Nanobody edits against Pseudomonas aeruginosa glycine cleavage system H protein 1

Target, glycine cleavage system H protein 1: MSKLRFTTDHEWLRQDDDGLLTVGITAYAQDALGDVVFVQLPELGEHAAGSEVAVLESVKAASNILMPLDGEVVAINDALPDAPELVNQDPLGEAWFFRFRPADAGAWEKLLDQAAYDRLLNANADA

Starting nanobody, numbered sequentially along the chain: DVQLQASGGGSVQAGGSLRLSCVASQNIIKDYPVGWYRQVPGSQRERVALIQGVYIKYAGSVEGRFTISRDNAKNSIYLQMNNLKPEDSAVYYCRAIDDGDYWGQGTQVTVSS

Predicted structure:
């Protein structure tokens, strides 16, 4: 069973060993943004689902990262503000944004699996 | 834990073709984002091709010449490399990402002019 799930806002979440979830953006989202020049990471602590917790700026646009689920941000990737291009180079690996502890472990089941996310991408292409 | 075994590298003249293979130790390739990367000594490793679900992306320098594919029944990822150029010479690494970051050991590709 894959430990990777997604939001409709093109975030991936990886379920880690310690009950934490690691968050980044999908390869699709990274490609759509273009060259990233600025990253602002969330404050540590509690954030409500849907709140704006991080900012990405590319040469084309600014975009926000939304908190995927209610929870507590416990770690941020300090490398990203100093090297925003990591988001383009390795969005699924080195360019993770933050890690958080979900308030409700059952919320994981409500996230999109790969097949559901693929359907979202296919629907966007038809639009 | 997933182990990745890369093979298929070698020496070829410019304009030639090679097919790289990467076999996973577990039957979980379809559930992972997978890719091929390459590294020239003294440089950072660069992404050559990536599959994430239905999304496939190539480096601009190889688009139209390289094709990434996977065969879930064989737990394998492939890179078909056509019209090879001397600048394609590198060690090529396969990668799978899900609950961890798994890399193959690399396979050397050398393209002579």
């Amino acid at each position: 069973m894959s430990k990777l799930r997604f939001t409709t806002d093109h975030e991936w979440l990886r379920q880690d060993d310690d009950g934490l979830l690691t968050v980044g953006i999908t390869a699709y989202a990274q490609d759509a943004l273009g060259d990233v020049v600025f990253v602002q990471l969330p404050e540590l602590g509690e954030h409500a689902a849907g709140s704006e917790v991080a900012v990405l700026e590319s040469v084309k646009a600014a975009s926000n990262i939304l908190m995927p689920l209610d929870g507590e941000v416990v770690a941020i990737n300090d490398a990203l503000p100093d090297a925003p291009e990591l988001v383009n180079q390795d969005p699924l690996g080195e360019a993770w944004f933050f890690r958080f502890r979900p308030a409700d472990a059952g919320a994981w089941e409500k996230l999109l699996d790969q097949a559901a996310y693929d359907r979202l991408l296919n629907a966007n292409a038809d639009a | 834990d997933v182990q990745l075994q890369a093979s298929g590298g070698g020496s070829v003249q410019a304009g030639g073709s090679l097919r790289l293979s990467c076999v996973a130790s577990q039957n979980i390739i379809k559930d992972y984002p997978v890719g091929w990367y390459r590294q020239v000594p003294g440089s950072q490793r660069e992404r050559v091709a990536l599959i994430q679900g239905v999304y496939i992306k190539y480096a601009g320098s190889v688009e139209g010449r390289f094709t990434i594919s996977r065969d879930n029944a064989k737990n394998s990822i492939y890179l078909q490399m056509n019209n090879l150029k001397p600048e394609d010479s590198a060690v090529y690494y396969c990668r799978a990402i899900d609950d961890g970051d798994y890399w193959g050991q690399g396979t050397q590709v050398t393209v002579s002019s």

All complex structures were predicted, and effects on binding were computed from their interfaces rather than measured.

1. D98G improved predicted binding over the starting nanobody and became the baseline. As aspartate or glycine, this CDR3 residue only grazed target Arg14. Elsewhere, binder Tyr32 gained a hydrogen bond to the target Lys3 backbone and contact with target Leu4, while binder Asp99 left Lys3. Glycine's flexibility may have let the loops settle differently.

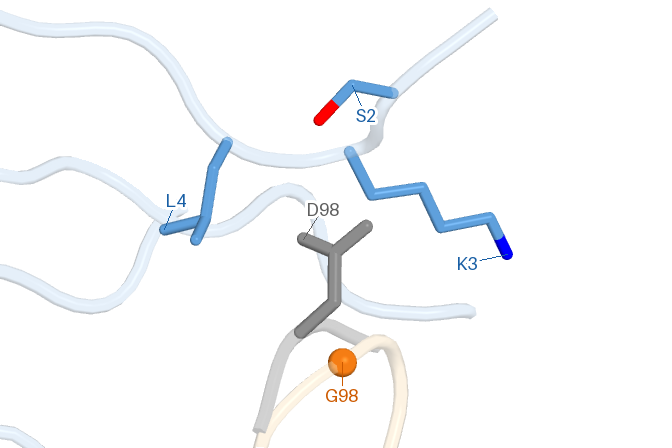
D98G near target Ser2, Lys3 and Leu4, with the old side chain gray, the new one orange and target residues blue. Here and below, any dashes link polar atoms that lie close in one sampled model; the text counts only contacts that most of the models share.

2. I28D/V54N/K57Y reduced predicted binding. Binder position 28 (CDR1) made no steady contact either way. In CDR2, Asn54 kept the backbone hydrogen bond to target Asp118 but lost valine's contact with target Leu121, and Tyr57 gave up lysine's salt bridge to target Asp31. Framework Arg47 engaged target Gln30, Asn88 and Pro91, while binder Tyr32 left the target's N-terminal segment. No single edit could be blamed.

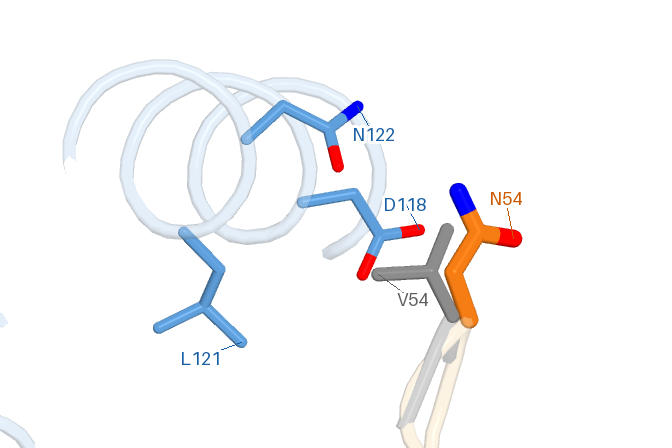
V54N beside target Asp118, Leu121 and Asn122.

3. With I28D/K57Y/G98D, computed binding went up, giving a new baseline. The restored binder Asp98 now hydrogen-bonded to target Ser2 and the Lys3 backbone and lay against Ser2 and Leu4. Binder Asp99 regained target Lys3, while binder Tyr32 lost Lys3 and Leu4. Binder Asp28 and Tyr57 only brushed target Met1 and Asp31, respectively, but binder Arg47 again hydrogen-bonded to target Gln30 and the Asn88 backbone. Only I28D/K57Y now differed from the start, so that pair apparently favored an arrangement worth more than the lost salt bridge.

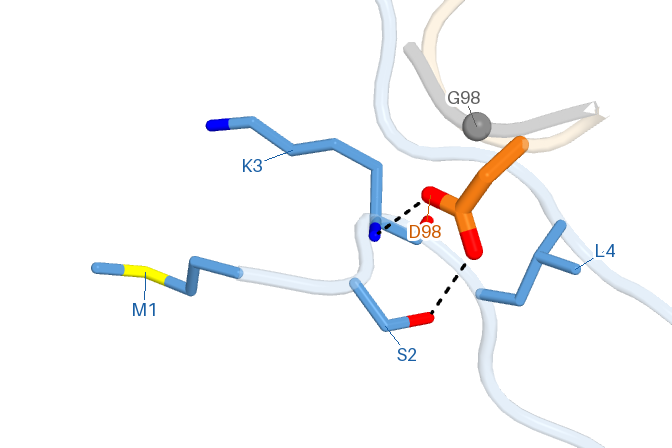
G98D with target Met1 through Leu4.

4. Predicted affinity fell sharply with D98E. Binder Glu98 retained the target Lys3 backbone bond and Leu4 contact but no longer engaged Ser2. As the charge was the same, the extra methylene probably misplaced the carboxylate for bonding to that serine.

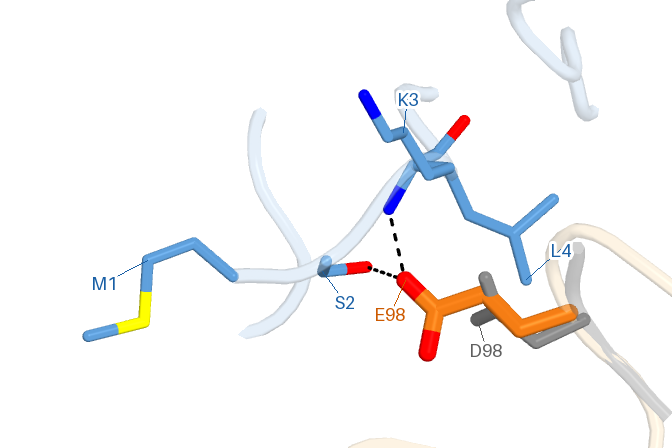
D98E beside target Met1 through Leu4.

5. P33F gave a much poorer predicted binder. In CDR1, Phe33 kept proline's contacts with target Leu4 and Leu92 and added Phe6. However, binder Leu50 lost its packing against target Leu92, as did binder Gln52 against target Ala27, suggesting that the bulky ring displaced its CDR2 neighbors.

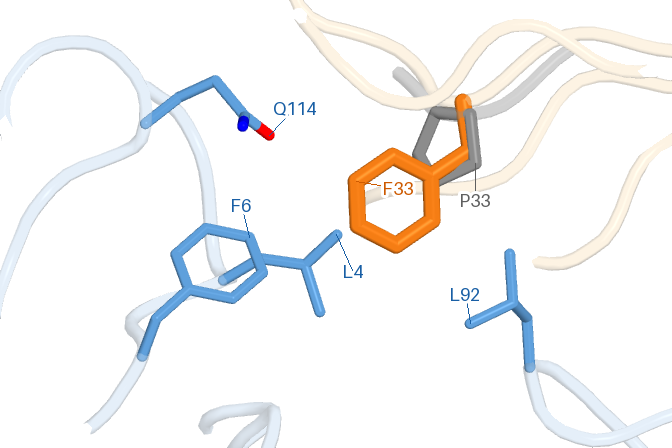
P33F among target Leu4, Phe6, Leu92 and Gln114.

6. Y55L/Y57F/D98K greatly reduced predicted binding, and the candidate could not be placed reliably on the target. In the baseline, CDR2 Tyr55 had rested on the target helix at Ala27, Tyr28 and Asp31, hydrogen-bonding to the last. The edits removed that ring and the binder Tyr57 hydroxyl and reversed the charge at binder position 98, any of which might have contributed.

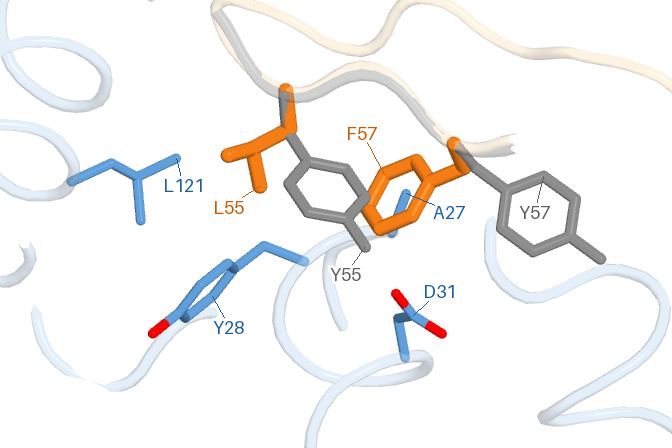
Y55L and Y57F, overlaid on the earlier design's pose, with target Ala27, Tyr28, Asp31 and Leu121.

7. Predicted affinity rose with Y55F, which was carried into the baseline. Binder Phe55 lost the hydrogen bond to target Asp31 but still lay against Ala27, Tyr28 and Asp31. The ring thus seemed to be the useful part, and the hydroxyl's bond may not have repaid the cost of shedding water.

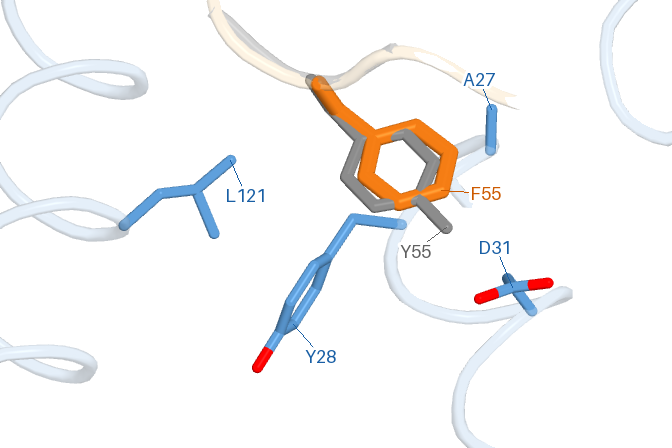
Y55F with target Ala27, Tyr28, Asp31 and Leu121.

8. The Y32Q candidate was expected to be a weaker binder. CDR1 Tyr32 had only skimmed target Met1 and Ser2, and glutamine made no steady contact. Binder Asp98 also lost its hold on target Ser2 and Leu4, so the tyrosine may have helped indirectly by keeping these partners aligned.

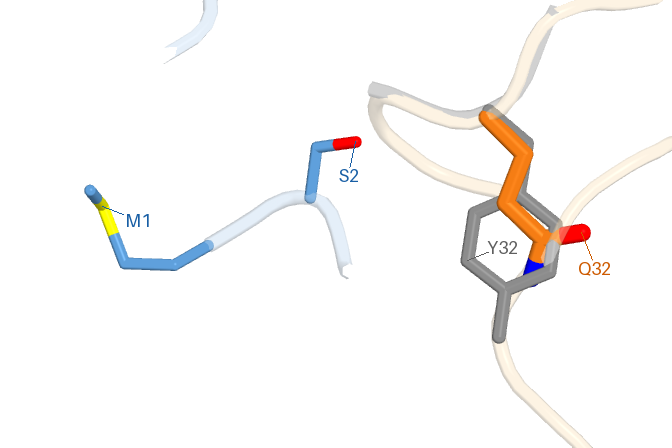
Y32Q near target Met1 and Ser2.

9. Computed binding went down steeply for P33L/R95H/D99W, and no dependable complex emerged. Previously, binder Pro33 had contacted target Leu4 and Leu92, CDR3 Arg95 had formed a salt bridge with target Asp90, and binder Asp99 had met target Lys3. Shorter, mostly neutral histidine was unlikely to preserve the bridge, but its effect was not separated from the bulk added by the other edits.

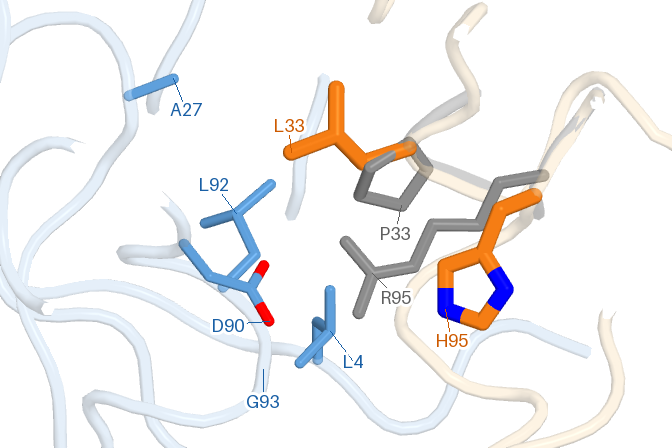
P33L and R95H, overlaid on the earlier design's pose, with target Leu4, Ala27, Asp90, Leu92 and Gly93.

10. D98N reduced predicted binding. Binder Asn98 kept the hydrogen bonds to target Ser2 and the Lys3 backbone, also bonded to the Met1 backbone, and traded packing against Leu4 for Lys3. Additional hydrogen bonding apparently did not make up for losing the negative charge or the leucine contact.

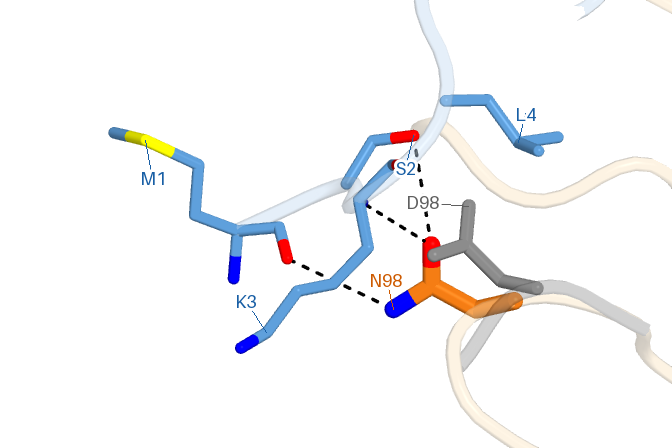
D98N with target Met1 through Leu4.

11. D98I made a poorer predicted binder. Binder Ile98 rested only on target Met1, abandoning Ser2, Lys3 and Leu4. A hydrocarbon side chain cannot reproduce aspartate's hydrogen bonds, which likely contributed.

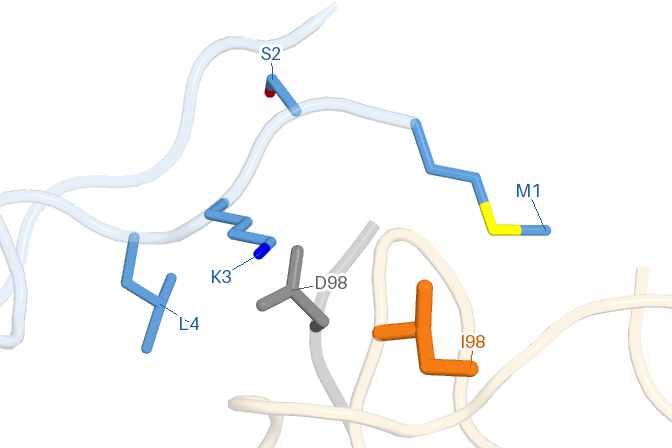
D98I near target Met1 through Leu4.

12. Predicted binding was essentially unchanged by D31N in the binder's CDR1, and the edit was not kept. Both side chains made only glancing contact with target Ser2 and Gln114, consistent with a peripheral position where charge mattered little.

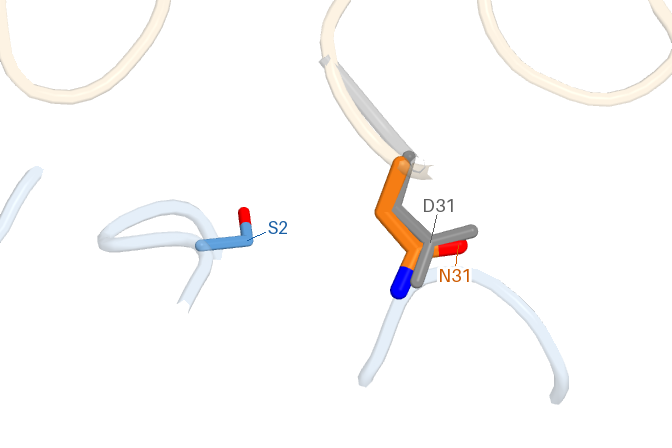
Binder edit D31N beside target Ser2.

13. With Q52E, predicted affinity fell markedly. CDR2 Glu52 kept the hydrogen bond to the target Ala27 backbone, also bonded to the Tyr28 backbone and reached Thr26, but lost Leu92. Binder Asp98 lost target Leu4 as well. Partly burying a charge where a neutral amide had sat may have cost more than the new bonding returned.

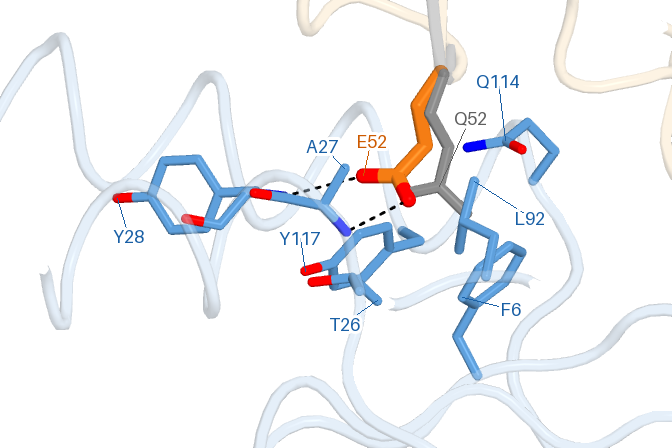
Q52E among target residues including Thr26, Ala27, Tyr28 and Leu92.

14. L50F left predicted binding about the same, and the baseline retained leucine. CDR2 Phe50 maintained contact with target Leu92 and extended to Ala27. The site seemed to accept a larger hydrophobic group without rewarding it.

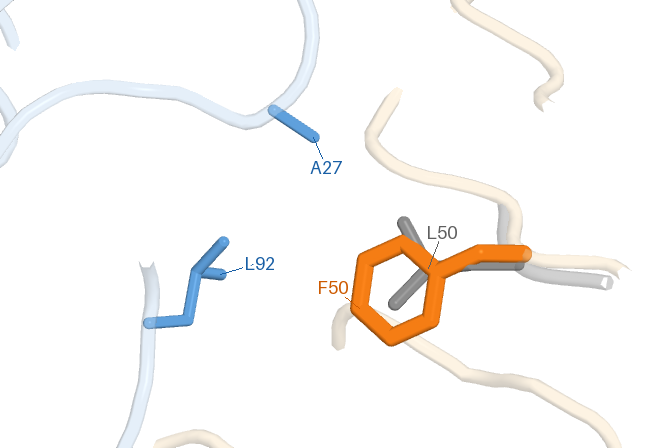
L50F with target Ala27 and Leu92.

15. The G53L/V54Y/R95F candidate was expected to be a far weaker binder, and its position on the target was uncertain. In the baseline, CDR2 Gly53 had lightly touched target Gln114 and Asp118, and binder Val54 had sat against target Asp118 and Leu121. Crowding at this helix and removal of the salt bridge between binder Arg95 and target Asp90 were both plausible causes.

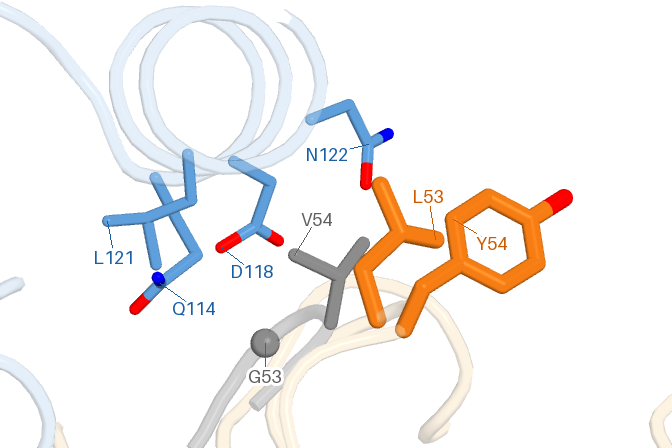
V54Y and G53L with target Gln114, Asp118, Leu121 and Asn122.

16. F55L sent computed binding sharply down, leaving no trustworthy model of the complex. Leucine, though hydrophobic, presumably could not replace the broad, flat face of binder Phe55 against target Ala27, Tyr28 and Asp31. The same residue may therefore have contributed to the result for candidate 6.

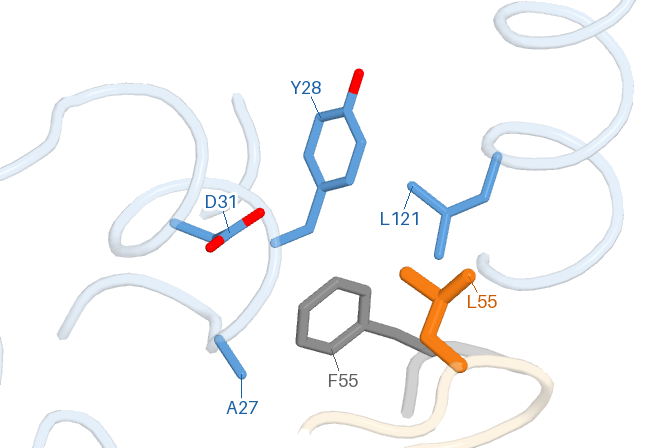
F55L near target Ala27, Tyr28, Asp31 and Leu121.

17. Predicted binding was strongly reduced by Y57F. Whereas binder Tyr57 had merely grazed target Asp31, Phe57 settled onto target Ala27, Tyr28 and Asp31. Binder Phe55 shifted from target Ala27 to Leu121, binder Val54 lost Leu121, and binder Arg47 lost its bond to the target Asn88 backbone. The more hydrophobic ring appeared to compete for Phe55's site and disturb the surrounding fit.

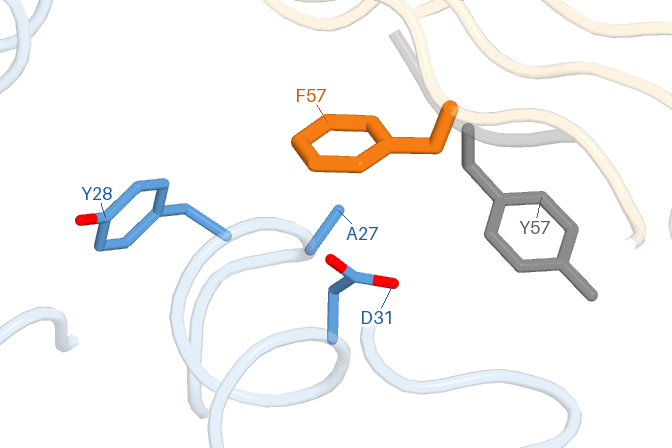
Y57F beside target Ala27, Tyr28 and Asp31.

18. G53Y/F55N/D99W yielded a much poorer predicted binder with no reliable placement. It replaced the binder's Phe55 ring with a small polar group and put bulky aromatics at positions that had been near target Asp118 and Lys3. Candidate 16 suggested that losing the ring could have sufficed, although these edits were not tested separately.

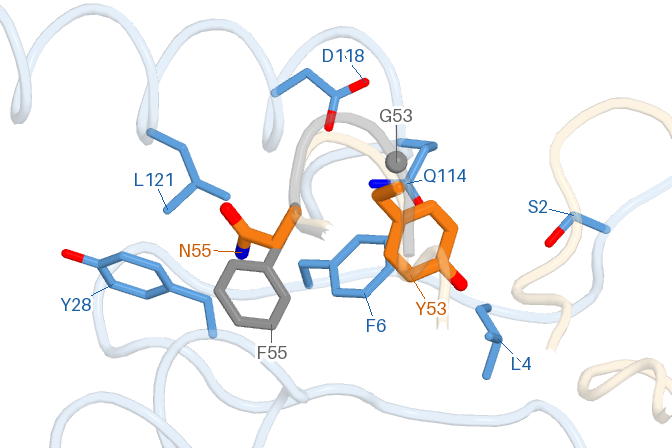
F55N and G53Y, overlaid on the earlier design's pose, with target residues including Tyr28, Gln114, Asp118 and Leu121.

The best design overall was candidate 7, which carried I28D/Y55F/K57Y relative to the start. It was a far better predicted binder than the starting nanobody, with a confidently modelled interface.

Final nanobody: DVQLQASGGGSVQAGGSLRLSCVASQNDIKDYPVGWYRQVPGSQRERVALIQGVFIYYAGSVEGRFTISRDNAKNSIYLQMNNLKPEDSAVYYCRAIDDGDYWGQGTQVTVSS

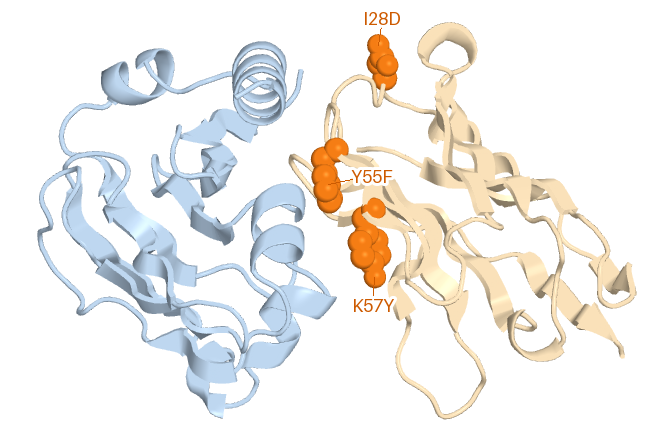
The whole final complex, with the target pale blue, the binder pale orange and side chains differing from the start as orange spheres.

Overall, the predictions favored a closely fitted hydrophobic interface supported by polar contacts. Binder position 55 called for an aromatic ring, preferably phenylalanine, against target Ala27, Tyr28 and Asp31. Binder Pro33, Leu50 and Ile97 covered target Leu92, with phenylalanine tolerated at position 50, and binder Val54 met target Asp118 and Leu121. Among polar residues, the models preferred the binder's neutral Gln52 at the target Ala27 backbone and its short, acidic Asp98 at target Ser2 through Leu4, the latter once Asp28 and Tyr57 were present in the binder. Binder Arg95 paired with target Asp90, and binder Arg47 bonded to target Gln30 and Asn88, although neither arginine was tested alone.

In the binder, the predictions argued against bulk at position 33, a negative charge at 52, loss of the ring at 32 or 55, phenylalanine at 57, and even conservative replacements of Asp98. Added contacts did not raise predicted affinity where the edit also dislodged its neighbors from theirs.